The target is the chemotaxis phosphatase CheX from Hydrogenimonas thermophila.

Target sequence: MKDIIILSVKEYSDIYFSEDIEIVEKIEFEKCKCVKILLSGAKNFFLVLRVSDESLTKMSKKLFGIVNEDMKIDLIKEMLNIIAGNIQTKLNKGYELSLPILCDKCKVKNGLFFKNSILEIAVSIQKQ

Starting nanobody, numbered sequentially along the chain: EVQLVESGGGLVQAGGSLRLSCVASGITLSRGFMAWYRQPPGNERDWVATITDGNTYYADSVKGRFTVSRDNAKNTLYLQMNSLEPEDTATYYCWDGKRPIWGQGTLVTVSS

Co-folded model of the target and the binder:
């Protein structure tokens, strides 16, 4: 599972930013947005994505030249749709994806942390 | 393979209207970001408008004049451009938020 998540996040960063992304030991988020998506299949689980507010600001400016809170929400939901879709494909076991929904928690207990010049993100799994 | 094809550009008088179309093949456009960009002659590509699952967003220069929409049954993104100004003269491109590749675009020329 960890390797599939790593490959899926690296693929996202490469395609959309033409930049590799490195695994780091930990990120302390001052402000973030959190979204989760249900993968339904042999074992149901949530994939949880946390993105720093600074990263969403950089992404908004780079892509659209504006910064807007609704745009940041739309961006993190789209990021999760793409990363979860990559994971779904690599699992290749008939998993179905829900719609992404907001979550409240920026603290990450058990997750993978990724960082490059634009992105500071965390990806974790939660049991349903 | 994903392909996006822009059409509907042309020559129009200032104050006029045009409707641009972007037809997708190789994907279904029912979800996700779709956006319009434009490149004025001799200038860099600028963002124009974005549609998401629940929202639309516009550059300040086009607010109130342009409307982005999509027709999922036709797999098509639209840009309705009203009250056109000479400054709107550009090649217009659509983008699906997933590819770094741009199509040929559709040229809009607004004469005064």
């Amino acid at each position: 599972m960890k390797d599939i998540i790593i490959l899926s996040v690296k693929e996202y960063s490469d395609i959309y930013f033409s930049e590799d992304i490195e695994i780091v030991e930990k990120i302390e988020f001052e402000k973030c947005k959190c979204v989760k998506i249900l993968l339904s299949g042999a074992k149901n689980f949530f994939l949880v994505l946390r993105v720093s507010d600074e990263s969403l600001t950089k992404m908004s400016k780079k892509l659209f030249g504006i910064v807007n809170e609704d745009m940041k929400i739309d961006l993190i939901k789209e990021m999760l749709n793409i990363i979860a879709g990559n994971i779904q494909t690599k699992l290749n076991k008939g998993y179905e994806l829900s719609l992404p929904i907001l979550c409240d928690k920026c603290k990450v207990k058990n997750g993978l942390f990724f960082k490059n010049s634009i992105l500071e993100i965390a990806v974790s799994i939660q049991k349903q | 393979e994903v392909q996006l094809v822009e059409s509907g550009g042309g020559l129009v008088q200032a104050g006029g209207s045009l409707r641009l179309s972007c037809v997708a093949s190789g994907i279904t456009l029912s979800r996700g970001f779709m956006a319009w960009y434009r490149q004025p002659p001799g200038n860099e590509r600028d963002w124009v408008a974005t549609i998401t699952d629940g929202n639309t967003y516009y550059a300040d220069s086009v607010k109130g004049r342009f409307t982005v929409s999509r027709d999922n049954a036709k797999n098509t993104l639209y840009l309705q451009m009203n009250s056109l100004e000479p400054e709107d003269t550009a090649t217009y491109y659509c983008w699906d938020g997933k590819r770094p590749i741009w199509g040929q675009g559709t040229l809009v020329t607004v004469s005064s």

All structures and effects on binding described here are computed predictions, presumably reasonable guesses but not measurements.

With K98Y, the predicted affinity of the binder for the target rises sharply. Lys98, in the binder's CDR3 loop, rests against target Tyr16 and hydrogen-bonds to it through the backbone. Tyr98 keeps that bond while its side chain settles on target Asn81 and Ile82, and binder Trp95 gains contact with target Phe64. The broad ring probably covers this helical surface better than a flexible, charged lysine. This mutant becomes the parent sequence.

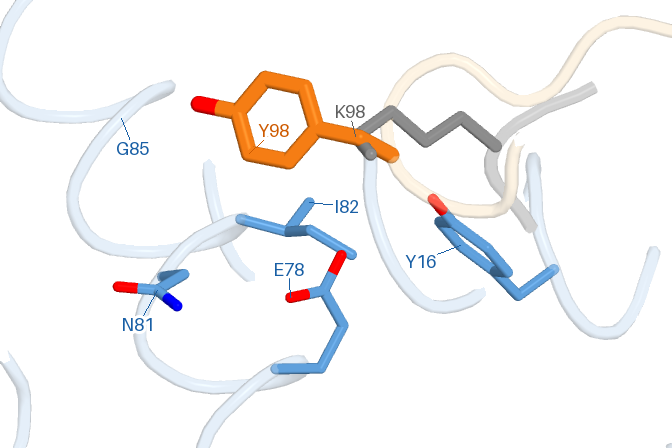
K98Y near target Tyr16, Asn81 and Ile82, with the old side chain gray, the new one orange and target residues blue. Throughout, dashed lines are the polar contacts of just the one model drawn; only those that persist from model to model count as bonds in the text.

The likely effect of R31A with G97I is that binding gets weaker. Binder position 31, in CDR1, has no stable contact before or after. In CDR3, Ile97 keeps glycine's backbone bond to target Tyr16 and reaches target Ile82, but neighboring Tyr98 trades its own bond to Tyr16 for one to target Glu78. Isoleucine may shift the loop, though the swaps cannot be judged separately. Neither is kept.

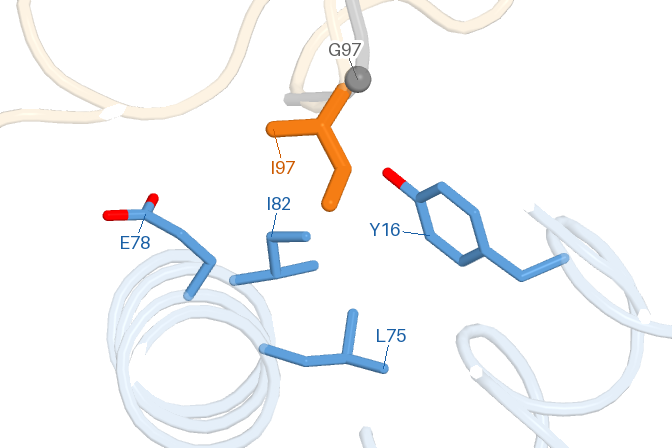
G97I near target Tyr16, Glu78 and Ile82.

Following T52Y and R99Y, the modelled complex is more stable. In CDR2, Tyr52 gives up threonine's hydrogen bond to target Asp74 and lies against both Asp74 and Glu78, while binder Tyr57 picks up target Asn68. CDR3 position 99 only grazes target Tyr16 with either residue, so the contacts leave unclear which swap helps. Both enter the parent sequence.

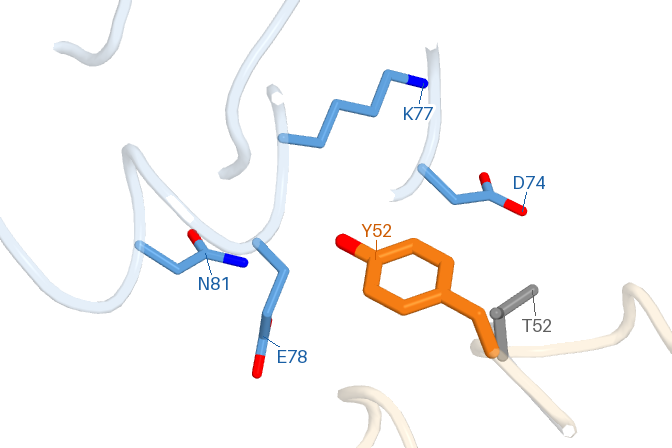
T52Y near target Asp74 and Glu78.

If we introduce Y52T, Y57F and G97V, we can expect tighter binding. The restored Thr52 regains its hydrogen bond to target Asp74. Without a hydroxyl, CDR2's Phe57 loses the bonds to target Asp74 and the backbone of Asp70 and Met71, but it stays against Asn68, Asp70 and Met71 and adds Ile66. Val97 preserves the backbone bond to target Tyr16.

Elsewhere, binder Thr50 moves from target Phe64 to Met71, and binder Trp95 gains target Tyr16. Better nonpolar fit may outweigh the lost hydrogen bonds, though no single swap can take the credit. All three are carried into the parent sequence.

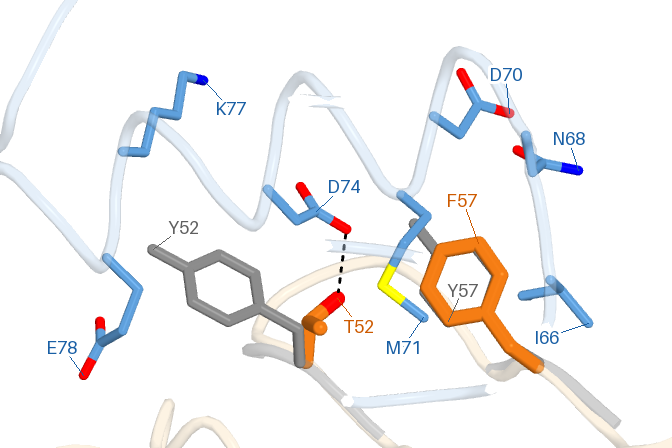
Y57F and Y52T near target Ile66, Asn68, Met71 and Asp74.

In our computational screen, T50A with Y98I is predicted to weaken binding greatly. Ala50, in CDR2, lacks threonine's contact with target Met71. Ile98 holds the backbone bond but leaves target Asn81 and Ile82, and binder Trp95 loses target Tyr16. Both new side chains seem too short for the surfaces their predecessors cover, and the parent sequence stands.

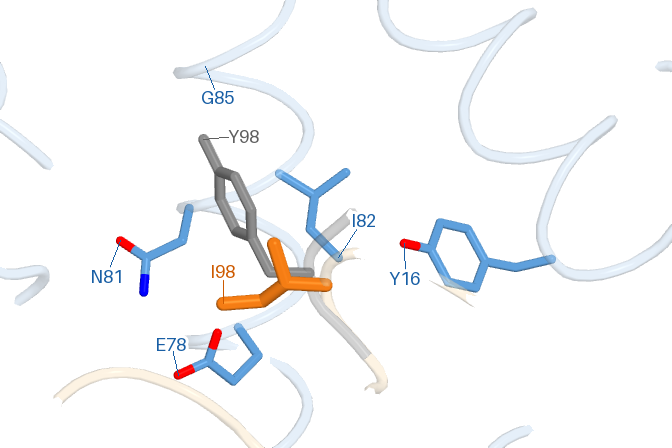
Y98I near target Tyr16, Asn81 and Ile82.

With F57Y and Y98F, the predicted affinity falls steeply. Binder Tyr57 recovers its hydrogen bonds but leaves target Ile66 and Asn68. Binder Phe98 touches target Tyr16, Glu78 and Ile82 but no longer Asn81, and binder Thr50 and Trp95 lose their nonpolar contacts. Extra hydrogen bonds apparently need not compensate for a disturbed fit. The mutant is dropped.

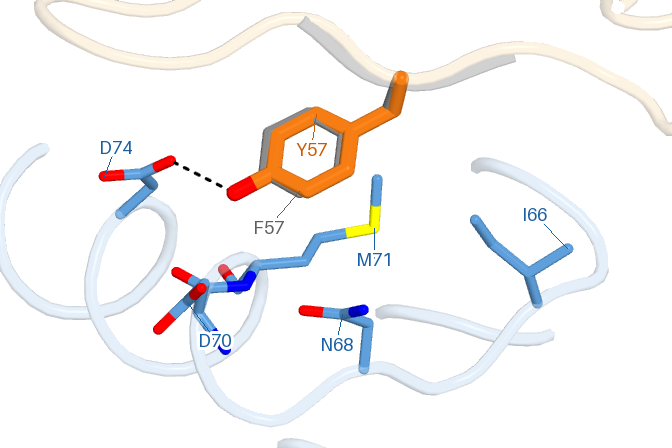
F57Y near target Ile66, Asp70, Met71 and Asp74.

The expected effect of N55Q with Y98P is that binding gets much weaker. In CDR2, Gln55 leans on target Asp70 in place of asparagine's hydrogen bond to Asp74. Pro98 retains the backbone bond to target Tyr16 but does not cover Asn81 and Ile82. Either loss could matter, and the parent sequence is unchanged.

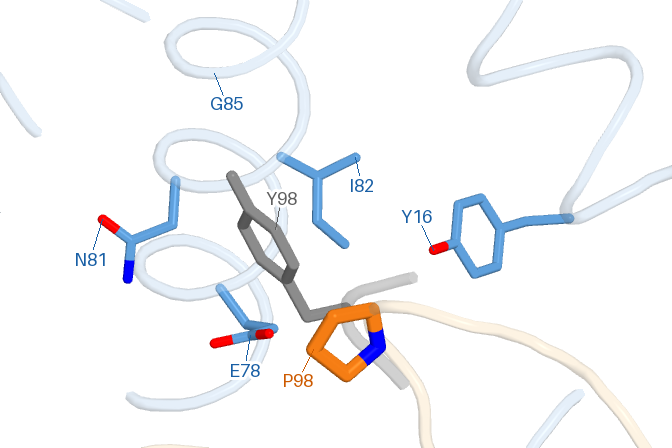
Y98P near target Tyr16, Asn81 and Ile82.

Following F33V, Y98F and Y99L, the computed complex is far less stable. Phe33, in CDR1, spans target Phe64, Asp74, Leu75 and Glu78, whereas valine reaches only Glu78. Binder Phe98 loses its backbone bond and lodges among target residues including Tyr12, Met59, Leu75 and Met79, while Leu99, like tyrosine, only brushes target Tyr16. The new contacts suggest a rearranged interface that fails to repay what is lost, and none of the swaps is kept.

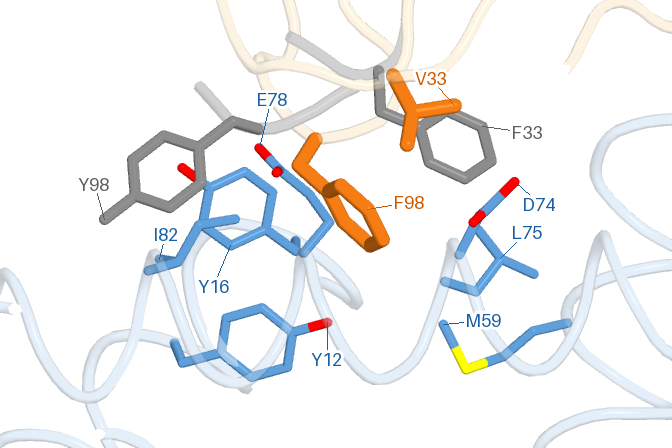
Y98F and F33V near target Tyr12, Leu75 and Glu78, with the old binder laid onto the new pose.

If we introduce T50N and N55W, the prediction is much looser binding. The swaps replace the binder residues that touch target Met71 and hydrogen-bond to Asp74. The mutant cannot be placed reliably on the target, so excess polarity at 50 and excess bulk at 55 are only guesses. The parent sequence stays.

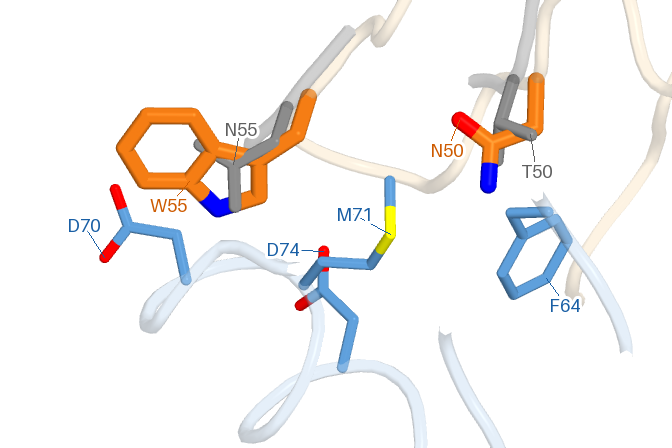
N55W and T50N with target Asp70, Met71 and Asp74.

F33P alone is predicted to weaken binding severely. No dependable arrangement of the complex emerges, but proline removes the binder ring that covers target Phe64 and Leu75 and may also distort CDR1. This isolated swap argues for retaining Phe33, as the parent sequence does.

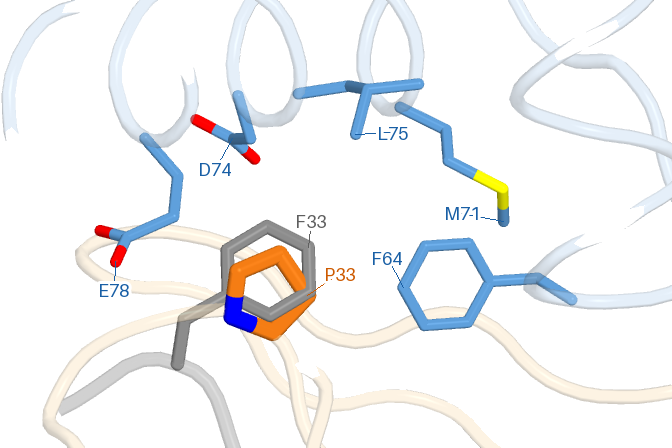
F33P with target Phe64, Leu75 and Glu78.

With P100I, the computed affinity drops a long way. Isoleucine meets target Ile15 and Tyr16 just as this CDR3 proline does. Farther off, binder Thr50, Phe57 and Trp95 lose target Met71, Ile66 and Phe64 respectively, although binder Trp47 gains Met71. Proline's rigid ring may hold the loop in a shape that seats the whole binder, and it is retained.

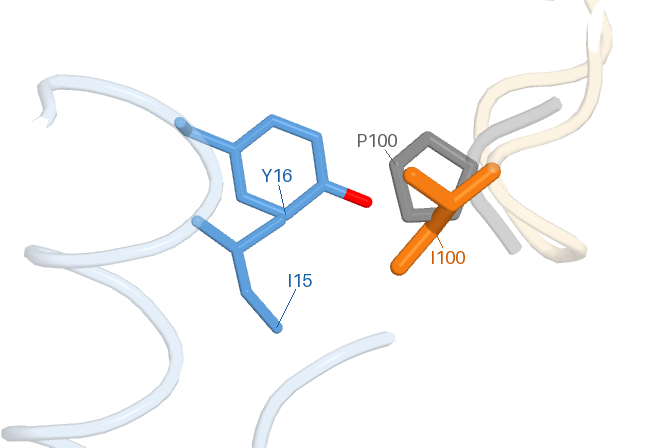
P100I near target Ile15 and Tyr16.

The likely effect of F33R, Y99F and P100L is that binding gets far weaker. The modelled complex is too uncertain to supply new contacts. Putting a charge where binder Phe33 meets target Phe64 and Leu75 is plausibly costly, as is removing the CDR3 proline. The mutant is set aside.

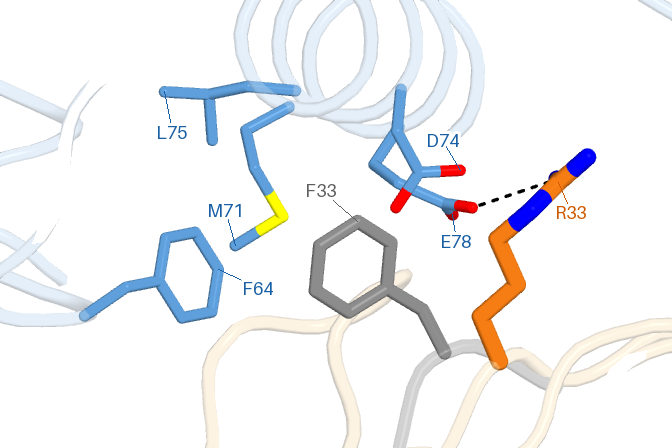
F33R with target Phe64, Asp74, Leu75 and Glu78.

Following F33W, F57Y and P100D, the complex is predicted to be much less stable. Binder Trp33 touches the same residues as phenylalanine, and Tyr57 again exchanges target Ile66 and Asn68 for hydrogen bonds. Binder Asp100 keeps target Ile15 but loses Tyr16, and Tyr98's backbone bond breaks. Aspartate probably suits this nonpolar patch poorly, though the blame may be shared. The parent sequence takes none of these swaps.

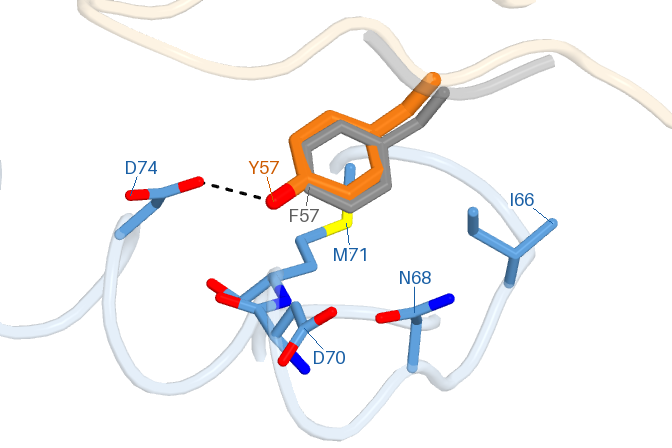
F57Y near target Ile66, Asn68, Asp70 and Asp74.

If we introduce N55D, we can expect far looser binding. Binder Asn55 hydrogen-bonds to target Asp74, whereas aspartate brings a negative charge close to both Asp70 and Asp74. Binder Thr50 also loses target Met71. Since the two side chains are nearly the same shape, repulsion is the probable cause, and the swap is discarded.

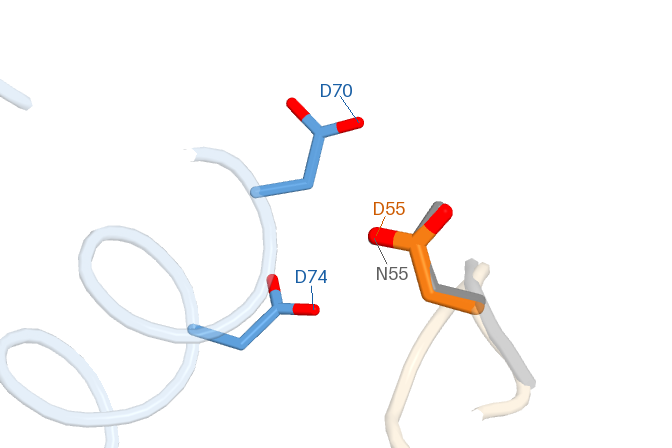
N55D near target Asp70 and Asp74.

In our computational screen, N55R is predicted to leave binding about unchanged. Binder Arg55 lies along target Asp70 and forms a salt bridge with Asp74. The opposite charge suits this acidic patch, but the cost of ordering and desolvating a long side chain may cancel any gain over asparagine's hydrogen bond. The parent sequence keeps Asn55.

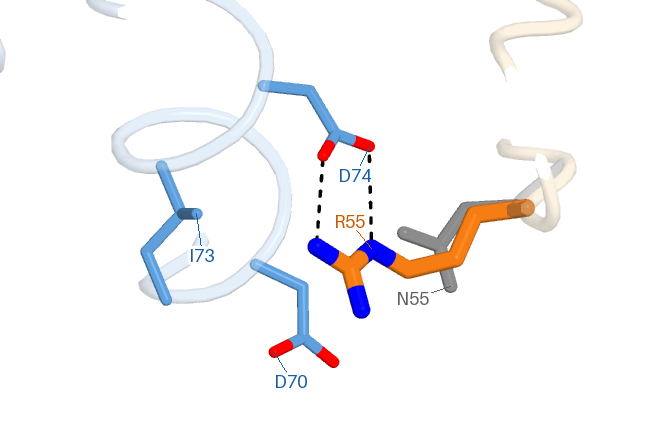
N55R near target Asp70, Ile73 and Asp74.

With T50S and T52S, the modelled affinity falls sharply. Binder Ser52 preserves threonine's interactions with target Asp74, but Ser50 leaves target Met71 and merely skims Phe64. Binder Phe57 and Trp95 lose target Ile66 and Phe64, while binder Trp47 gains Met71. Each swap removes just a methyl group, suggesting that one or both methyls help seat CDR2. Both threonines stay.

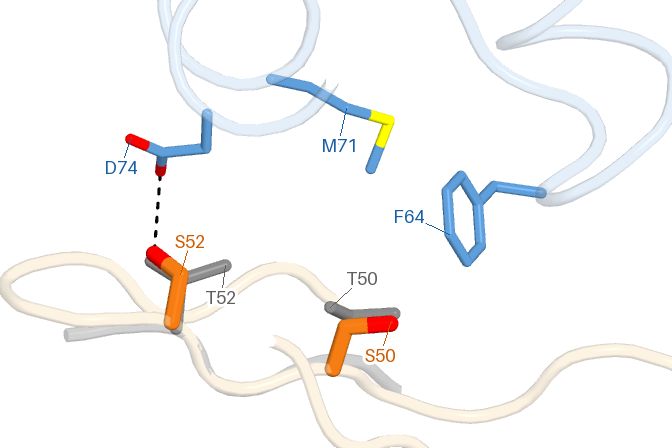
T52S and T50S near target Phe64, Met71 and Asp74.

The expected effect of P100L is that binding gets much weaker. Binder Leu100 still touches target Ile15 and Tyr16, so the contacts do not explain the result. As with isoleucine, the loss of proline's backbone constraint is a reasonable suspect, and the swap is not kept.

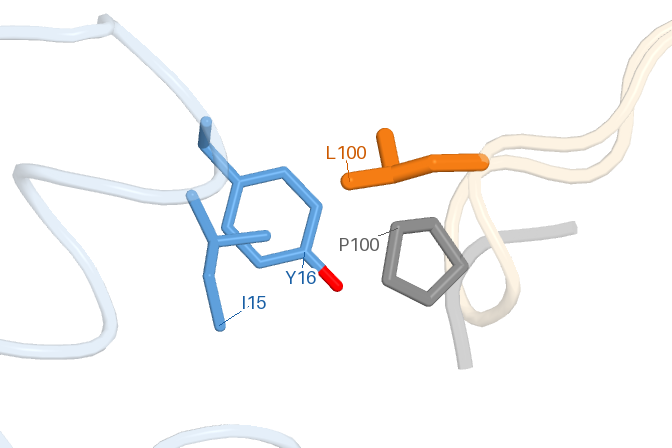
P100L near target Ile15 and Tyr16.

Following N55D, F57L and Y98F, the predicted complex is far less stable. No trustworthy placement of the binder is available to inspect. N55D is already damaging alone in the predictions, so this mutant says little about losing the ring at binder position 57 or the hydroxyl at 98. The parent sequence stands.

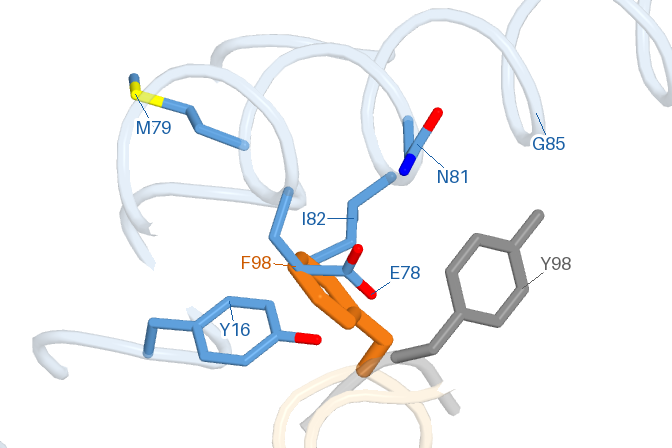
Y98F near target Tyr16, Asn81 and Ile82, with the mutant laid onto the parent's pose.

The best design overall is the fourth mutant, which differs from the start by Y57F, G97V, K98Y and R99Y. It is predicted to bind far better than the starting nanobody, through a confidently modelled interface.

Final sequence: EVQLVESGGGLVQAGGSLRLSCVASGITLSRGFMAWYRQPPGNERDWVATITDGNTFYADSVKGRFTVSRDNAKNTLYLQMNSLEPEDTATYYCWDVYYPIWGQGTLVTVSS

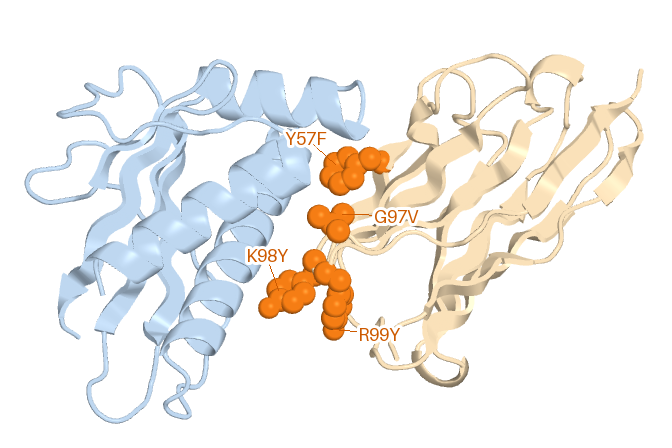
The whole final complex, with the target pale blue, the binder pale orange and side chains that differ from the start as orange spheres.

Against CheX, the predictions favor aromatic side chains at three binder positions: Tyr98 over target Asn81 and Ile82, Phe33 across target Phe64, Asp74, Leu75 and Glu78, and Phe57 beside target Ile66 and Met71. Single swaps support the first two, while Phe57, like Val97 and Tyr99, is tested only in combination. Binder Trp47 and Trp95 add aromatic contact around target Phe64, and binder Tyr37 hydrogen-bonds to the backbone of target Leu63.

In CDR3, the predictions favor proline at 100 and backbone bonds from 97 and 98 to target Tyr16. In CDR2, they favor the threonine pair at 50 and 52, with a hydrogen-bond donor facing target Asp74 from 55, where asparagine and arginine do about equally well. The changes to avoid in the binder are a negative charge at 55, loss of the ring at 33 or 98, trimming both threonines, and replacing Pro100, even with a residue that touches the same target surface.